User: What surface does this nanobody cover on its target, a peptidase A2 domain-containing protein from unclassified Elusimicrobiota?

Target: MDPPVVRSARTMLMPYIPVAIINIVNGQRFDCYALIDSGASMSLFPAVVATAIGIGQVENDMGESFCGIASQQATGYPHAVRLEVGGNGFDTSIYFSQQVGEETLLLGMKGFFDLFTVKIDTKKERIELAVIGGK

Starting nanobody: EVQLVESGGGLVQPGGSLRLSCAASGRIPNNLYMGWFRQAPGKGRELVASISAFGRKTYYPDSVEGRFTISRDNAKRMVYLQMNSLRAEDTAVYYCAAGMFMRSVDDVLYWGQGTQVTVSS

In silico complex, binder last:
């Protein structure tokens, strides 16, 4: 499945892909462009996205610290969601944080790269995803 | 397909007010900046207002600061531009725009068709 690469400026391509984040309990969805980021230890989204899909309590006892800009620590909380990519749905976990800006929508090592092998071809302006496990 | 459709343009006297509306249709991503650009005859498009996906950040150039206000209603998929204290130099075609960022025309993923605003003097 080959979601398109979204250009943010003429001098640099960024690997944004169109996805939907779906609350598996109520079916509410948040359609977005999210950044594929192998430098992020987890898939990380702003808490307002959790609110938008009806997750009423973002904080839980499974919070994990992560390091933000200027070495300030912040906390993200994992929630099970359905990730829709290329018309296909995948169960995964996304961390939500009240301490990141609304532009921070990252698909990281936990929650994305543990589901997909990712090929980025900047010359062809293409991103290819293959489900790990070959099924 | 994503479409942006502007409305609310028209003729107004100097010092008057107009409110522009932009309706988004199709499956537009929910995390886009929205903005308004304007284009006077013989000139390029210039950004006059932008608003982040959840409304927490806004930007206005000095030429309209304090007179124009951008807002959005995500539930209705609407973006608004309230224009007060209008001047002759505000005469232009106004375009609704959406993109991952909203700093210049190069950031825009989706454009509306435009609505004419004329301030008579």
């Amino acid at each position: 499945m080959d979601p398109p690469v979204v250009r943010s400026a003429r001098t640099m391509l960024m690997p944004y892909i169109p996805v939907a984040i779906i609350n598996i309990v109520n079916g509410q969805r948040f359609d977005c462009y999210a950044l594929i980021d192998s430098g992020a230890s987890m898939s990380l989204f702003p808490a307002v996205v959790a609110t938008a899909i009806g997750i009423g309590q973002v904080e839980n006892d499974m919070g994990e610290s992560f390091c933000g800009i200027a070495s300030q620590q912040a906390t993200g909380y994992p929630h099970a969601v359905r990730l829709e990519v290329g018309g296909n749905g995948f169960d995964t976990s996304i961390y939500f944080s009240q301490q990141v800006g609304e532009e921070t929508l990252l698909l990281g090592m936990k929650g994305f790269f543990d589901l997909f092998t990712v090929k980025i071809d900047t010359k062809k302006e293409r991103i290819e995803l293959a489900v790990i496990g070959g099924k | 397909e994503v479409q942006l459709v502007e409305s609310g343009g028209g003729l107004v006297q100097p010092g008057g007010s107009l409110r522009l509306s932009c309706a988004a249709s199709g499956r537009i991503p929910n995390n886009l900046y929205m903005g308004w650009f304007r284009q006077a005859p013989g000139k390029g498009r210039e950004l006059v207002a932008s608003i982040s996906a959840f409304g927490r950040k806004t930007y206005y150039p000095d030429s309209v600061e304090g007179r124009f206000t951008i807002s959005r209603d995500n539930a209705k998929r609407m973006v608004y531009l309230q224009m007060n204290s209008l001047r002759a130099e505000d005469t232009a075609v106004y375009y609704c725009a959406a993109g991952m960022f909203m700093r210049s025309v190069d950031d825009v993923l989706y454009w509306g068709q435009g609505t004419q605003v004329t301030v008579s003097s």

Model: It covers a strand running from target Arg29 to Tyr33, neighbouring strand residues, a helix bearing Val48 and an acidic loop containing Glu102 and Glu103. All structures and effects on binding here are computed, not measured. Numbering is sequential along each chain, not an antibody scheme, and from here on residues belong to the binder unless marked as the target's.

User: Gain, loss or no change from tyrosine in place of Asn31 and asparagine in place of Arg56?

Model: A predicted loss, so the starting design remains the running best. In CDR1, Asn31 nestles against target Phe30, Cys32 and Leu105 and hydrogen-bonds to the backbone of target Tyr33. In CDR2, the Arg56 backbone bonds to target Glu102. The variant cannot be placed reliably; tyrosine may be too bulky.

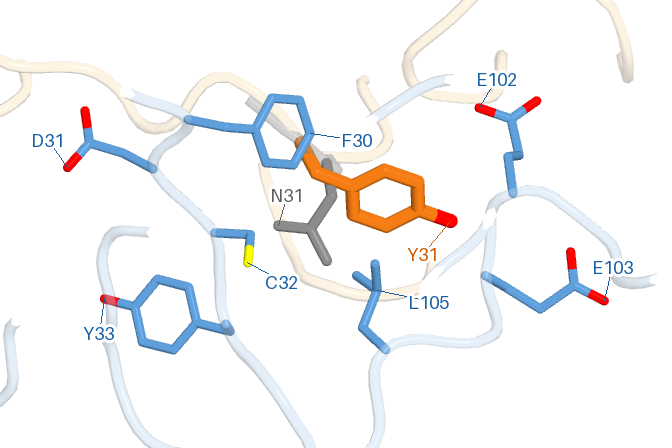
Tyrosine (orange) in place of Asn31 (gray), with target residues in blue, including Phe30, Cys32 and Leu105. Here and below, any dashes link polar atoms that lie close in one sampled model; the text follows the consensus of the predictions, so the two can differ.

User: What is the net effect of lysine in place of Pro29 and aspartate in place of Tyr33?

Model: A net gain in predicted binding, and both carry forward. Lys29 keeps proline's contacts with target Cys32 and Tyr33, reaches target Pro18 and Asp31, and forms a salt bridge with target Asp2. That plausibly outweighs position 33 losing target Glu103 and Phe101 leaving target Ser8.

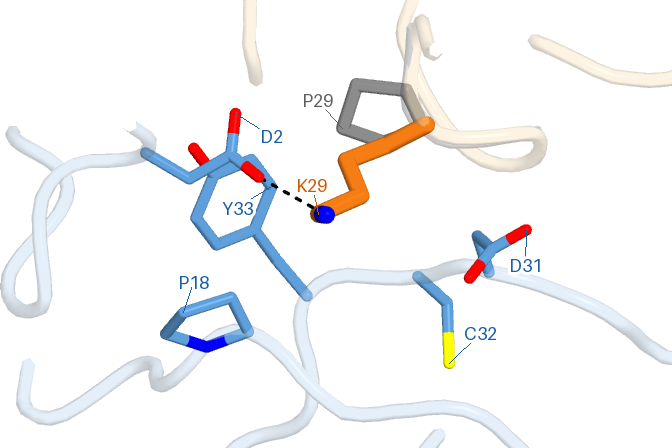
Lysine in place of Pro29, with target Asp2, Pro18, Asp31 and Tyr33.

User: Might leucine in place of Asn31 and lysine in place of Tyr110 weaken binding?

Model: Yes, much poorer binding is expected, with no dependable binding geometry. Leucine is close to asparagine in size, but its side chain cannot hydrogen-bond to the target backbone. Removing Tyr110, which bonds from CDR3 to target Asp2, may also contribute.

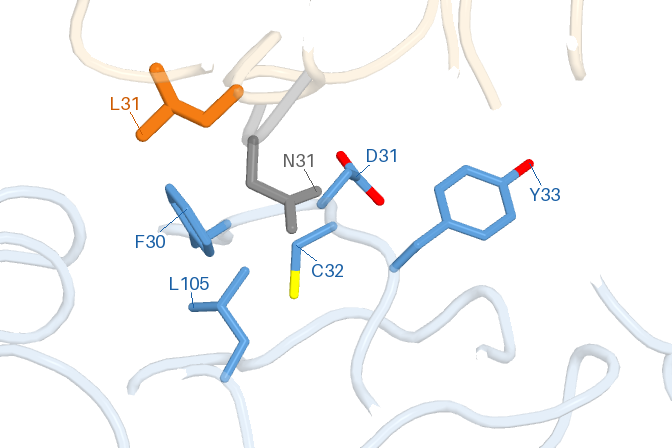
Leucine in place of Asn31, with target Cys32, Tyr33 and Leu105.

User: With tyrosine in place of Asn31 and isoleucine in place of Arg56, does binding go down?

Model: Yes, predicted binding falls sharply, and the nanobody's placement is uncertain. Arg56 only grazes target Val48 and Glu102 in the running best, so the closely fitted Asn31 seems the costlier residue to replace.

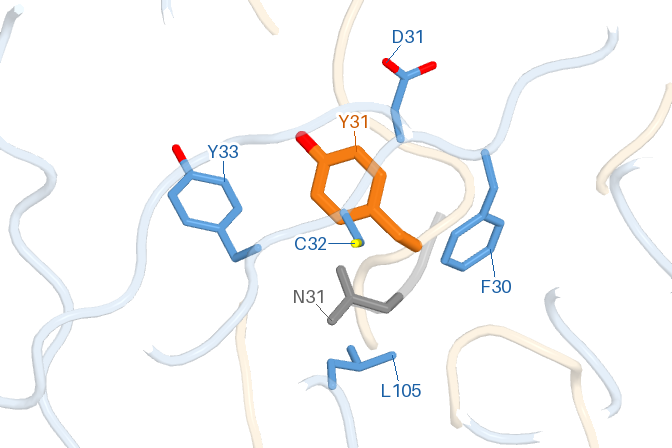
Tyrosine in place of Asn31, with target Phe30, Tyr33 and Leu105.

User: Gain, loss or no change from arginine in place of Lys29 and serine in place of Asn30?

Model: A large predicted loss. Lys29 pairs with target Asp2, while Asn30 rests on target Phe30 and bonds to the backbone of target Asp31. Changing both may loosen CDR1 from this strand, but the modelled complex is too uncertain to show how.

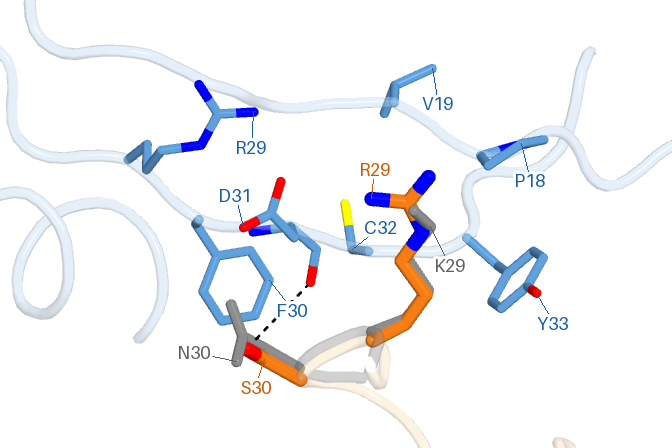
Arginine in place of Lys29 and serine in place of Asn30, with target Pro18, Phe30 and Asp31.

User: What is the net effect of arginine in place of Lys29, alanine in place of Gly55 and isoleucine in place of Phe101?

Model: A net loss in modelled binding. Arginine forms a salt bridge with target Asp31 but gives up target Asp2 and Pro18. Ile101 loses the ring's contact with target Tyr16. Ala55, like glycine, only brushes target Glu102, and Ala53 loses its backbone bond there. Any of these could matter.

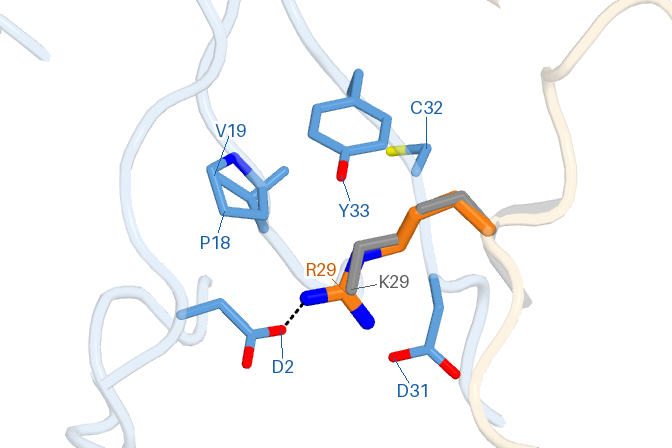
Arginine in place of Lys29, with target Asp2, Pro18 and Asp31.

User: Might glutamate in place of Asn30 and tyrosine in place of Asp33 give poorer binding?

Model: No; this variant is predicted to bind better and becomes the running best. The restored Tyr33 lies against target Glu103 and hydrogen-bonds to it, probably suiting that acidic loop better than aspartate. Glu30 preserves the backbone bonds to target Asp31 despite their like charges. Phe101 and Leu109 lose their contacts with target Tyr16 and Tyr33, respectively.

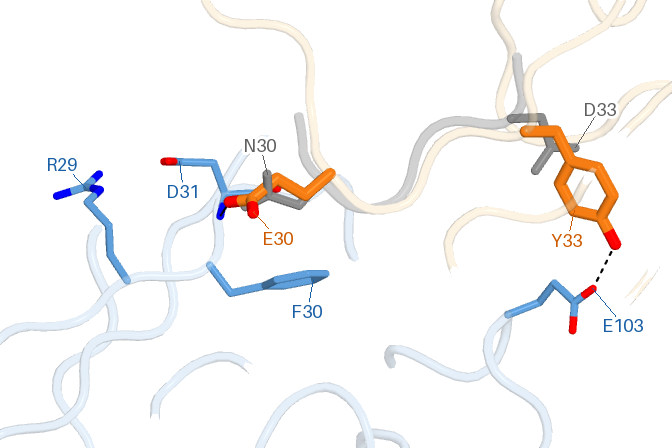
Glutamate in place of Asn30 and tyrosine in place of Asp33, with target Phe30, Asp31 and Glu103.

User: Does binding drop with proline in place of Lys29, asparagine in place of Glu30, serine in place of Asn31 and leucine in place of Met100?

Model: Yes, a steep drop is predicted. Proline gives up target Pro18 and Asp31, and serine keeps the bond to the target backbone but no longer reaches target Leu105. Positions 30 and 100 retain their partners, so reduced packing at 29 and 31 is a plausible cause.

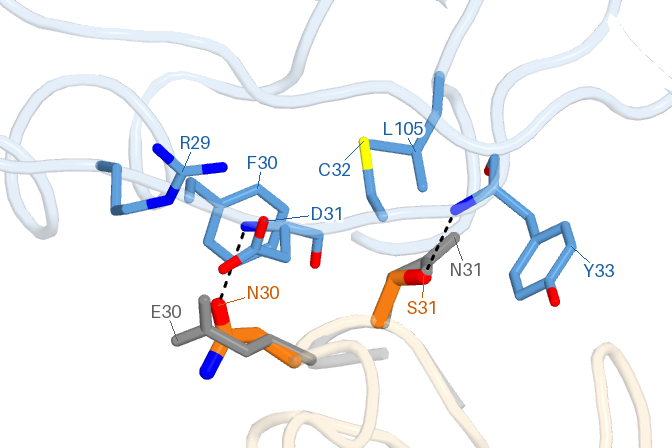
Serine in place of Asn31 and asparagine in place of Glu30, with target Phe30, Asp31 and Leu105.

User: Gain, loss or no change from alanine in place of Gly99, isoleucine in place of Met100 and glutamate in place of Asp107?

Model: A predicted gain, and all three CDR3 mutations are kept. The contacts don't explain it: position 99 still has no stable partner, isoleucine sits on target Tyr16 and Tyr33 as methionine does, and position 107 trades a faint touch on target Ala9 for one on target Arg7.

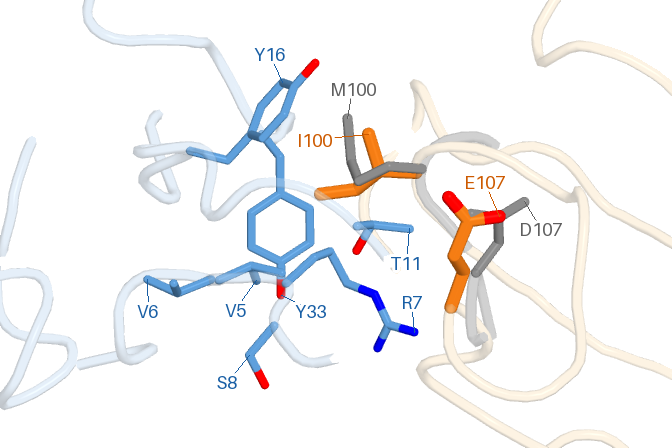
Isoleucine in place of Met100 and glutamate in place of Asp107, with target Arg7, Tyr16 and Tyr33.

User: What is the net effect of aspartate in place of Glu30, valine in place of Phe54, tyrosine in place of Phe101 and phenylalanine in place of Leu109?

Model: A large net loss is predicted, with no trustworthy placement. In the running best, Glu30 pairs with the target strand, Phe54 covers target Phe30, Val48 and Glu102, Phe101 meets target Tyr16 and Glu103, and Leu109 meets target Tyr33. With all three CDRs altered, no mutation can be singled out.

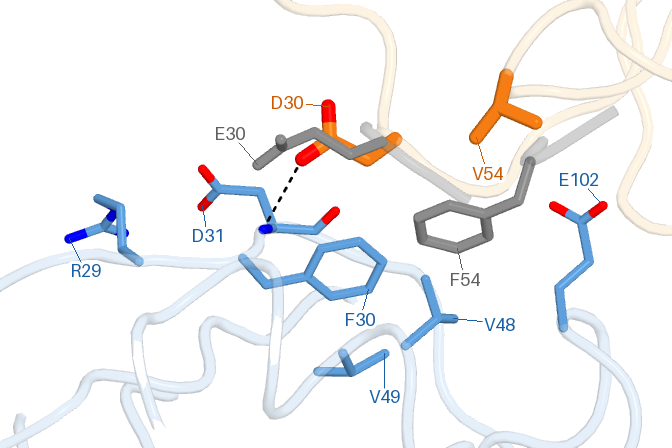
Aspartate in place of Glu30 and valine in place of Phe54, with target Phe30, Asp31 and Val48.

User: Might tyrosine in place of both Gly55 and Glu107 weaken binding?

Model: Yes, poorer binding is expected. Both positions go from glancing to closer contact, Tyr55 with target Glu102 and Tyr107 with target Thr11 and Met14. However, Asn31 leaves target Phe30, and target Glu102 loses packing from binder Ser52 and a bond from binder Ala53. The added contacts apparently don't compensate.

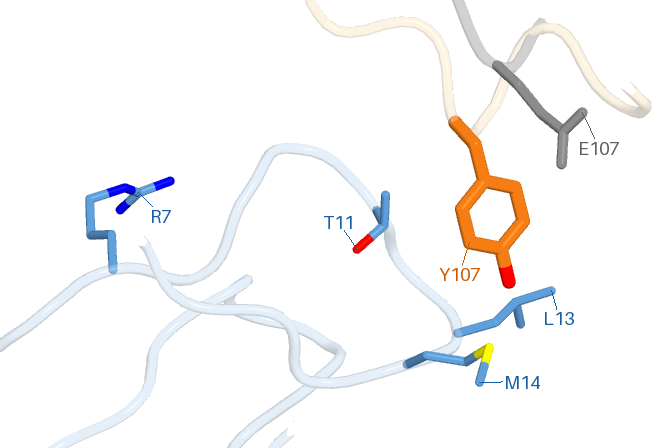
Tyrosine in place of Glu107, with target Arg7, Thr11 and Met14.

User: Does binding go down with glycine in place of Tyr33, valine in place of Ile100, glutamate in place of Asp106 and aspartate in place of Leu109?

Model: Yes, computed binding goes far down. Glycine gives up target Glu103, and charged Asp109 loses leucine's nonpolar contact with target Tyr33. These seem the likeliest causes, since valine keeps isoleucine's partners and position 106 has no lasting contact either way.

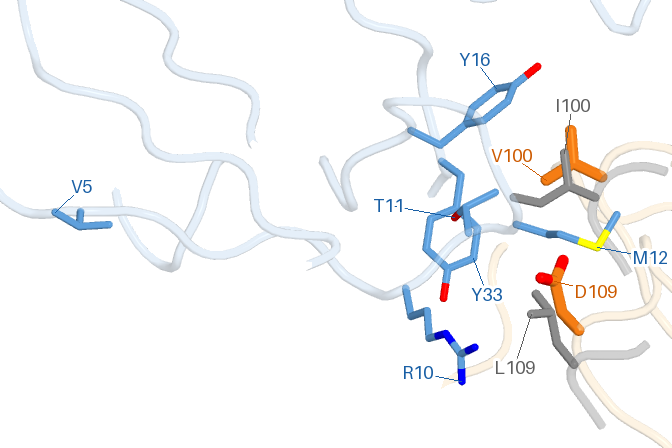
Valine in place of Ile100 and aspartate in place of Leu109, with target Tyr16 and Tyr33.

User: Gain, loss or no change from glycine in place of Glu30, leucine in place of Phe54, tyrosine in place of Gly55 and methionine in place of Tyr110?

Model: A predicted gain, giving a new running best. Gly30 gives up target Phe30 but keeps the backbone pairing with target Asp31, without the like charge. Leu54 retains phenylalanine's partners, while Met110 loses a faint touch on target Tyr33. Asn31, Ser52 and Ala53 shed the same contacts as in the earlier Tyr55 variant, but here Tyr55 reaches target Val48 as well as Glu102. That packing and reduced repulsion may both help.

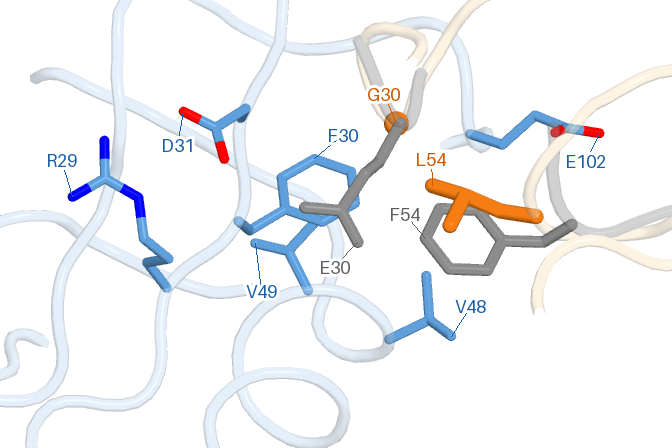
Leucine in place of Phe54 and glycine in place of Glu30, with target Phe30, Asp31, Val48 and Glu102.

User: What is the net effect of asparagine in place of Gly30, serine in place of Asn31, phenylalanine in place of Leu54 and isoleucine in place of Leu109?

Model: A large net loss in predicted binding, and the new contacts are uncertain. Asn30 and Phe54 both appear in earlier running bests, so suspicion falls on serine falling short of target Leu105, or isoleucine fitting differently against target Tyr33.

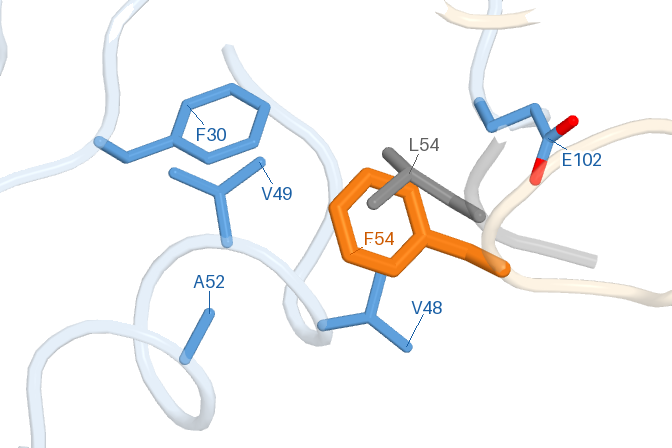
Phenylalanine in place of Leu54, with target Phe30, Val48 and Glu102.

User: Might asparagine in place of Tyr55 and methionine in place of Arg103 give poorer binding?

Model: Yes, poorer binding is expected. Asn55 holds on to target Glu102 but not target Val48, and position 103 in CDR3 has no stable partner in either form. This suggests that the ring's reach to the helix is useful.

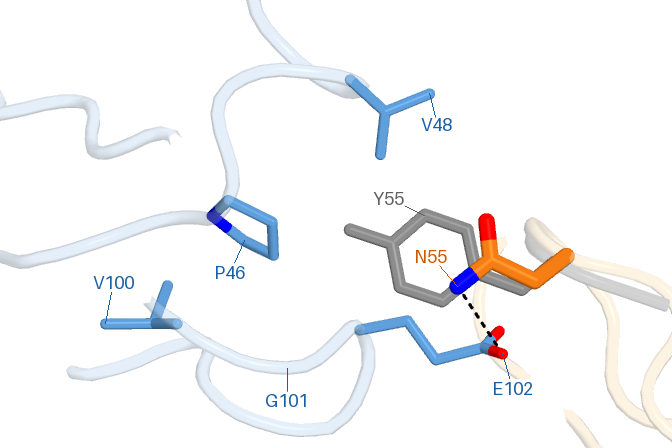
Asparagine in place of Tyr55, with target Val48 and Glu102.

User: Does binding fall with proline in place of Lys29, leucine in place of Ile100 and aspartate in place of Glu107?

Model: Yes, it is predicted to fall. Proline loses target Asp31, Leu109 leaves target Tyr33, and Tyr55 exchanges target Val48 for a bond to the backbone of target Val100. Leu100 keeps the same partners and Asp107 merely skims target Ser8, so the lost packing may be responsible.

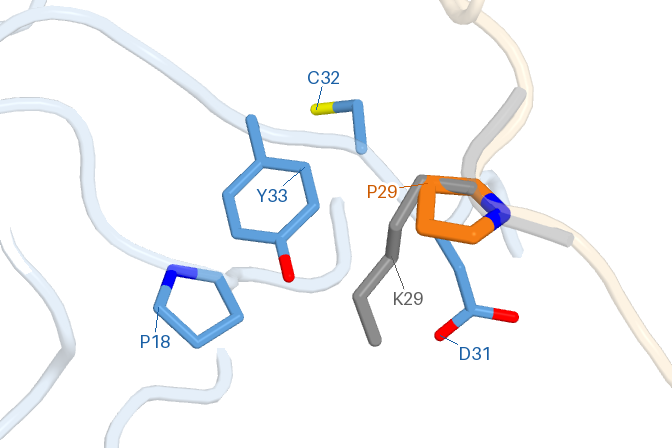
Proline in place of Lys29, with target Asp31, Cys32 and Tyr33.

User: Gain, loss or no change from tyrosine in place of Gly30 and tryptophan in place of Asn31?

Model: A large predicted loss, without a reliable bound arrangement. Gly30 and Asn31 lie close enough to hydrogen-bond to the backbone of target Asp31 and Tyr33, and two bulky aromatic side chains probably prevent that approach.

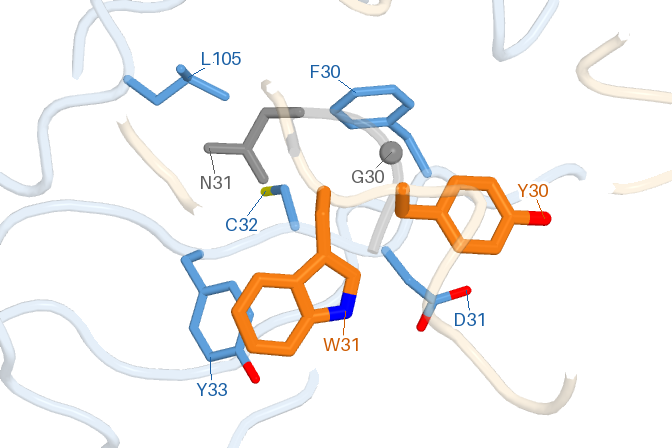
Tryptophan in place of Asn31 and tyrosine in place of Gly30, laid onto the earlier design's pose, with target Phe30, Asp31, Tyr33 and Leu105.

User: What is the net effect of glycine in place of Tyr55 and leucine in place of Ile100?

Model: A large net loss in modelled binding. Glycine loses target Val48 and hardly meets target Glu102, and Leu54 slips off target Phe30, although Ala53 regains its backbone bond. Weaker CDR2 packing is a likely cause, but Leu100 may contribute even while still touching target Tyr16 and Tyr33.

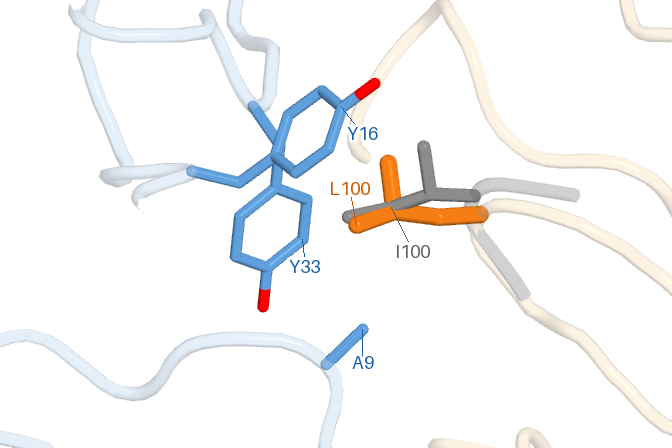
Leucine in place of Ile100, with target Ala9, Tyr16 and Tyr33.

User: Which design is best overall?

Model: The variant that introduces Gly30, Leu54, Tyr55 and Met110, and inherits Lys29, Ala99, Ile100 and Glu107. It is predicted to bind far better than the start, with a confidently modelled interface.

Its sequence: EVQLVESGGGLVQPGGSLRLSCAASGRIKGNLYMGWFRQAPGKGRELVASISALYRKTYYPDSVEGRFTISRDNAKRMVYLQMNSLRAEDTAVYYCAAAIFMRSVDEVLMWGQGTQVTVSS

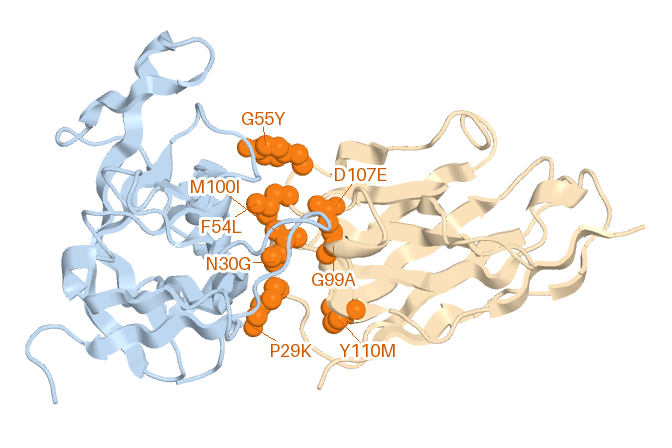
The whole final complex, with the target pale blue, the binder pale orange and side chains that differ from the start as orange spheres.

User: What does this target want from a binder?

Model: The predictions favor a CDR1 fitted closely to the target strand: lysine at 29 lying along target Asp31 to Tyr33, backbone pairing at 30, where glycine suffices, and asparagine at 31 to bond to the strand and reach target Leu105. In CDR2, they favor Ser52 bonding to target Glu102, leucine or phenylalanine at 54 over target Phe30, and tyrosine at 55 when it reaches target Val48. In CDR3, hydrophobic Ile100, Phe101 and Leu109 cover target Tyr16 and Tyr33.

They disfavor replacing Asn31, whether with serine, leucine or an aromatic residue. Arginine or proline at 29, leucine or valine at 100, and replacements of Tyr55, Phe101 or Leu109 also accompany predicted losses. Every variant combines mutations, so each of these preferences remains an inference.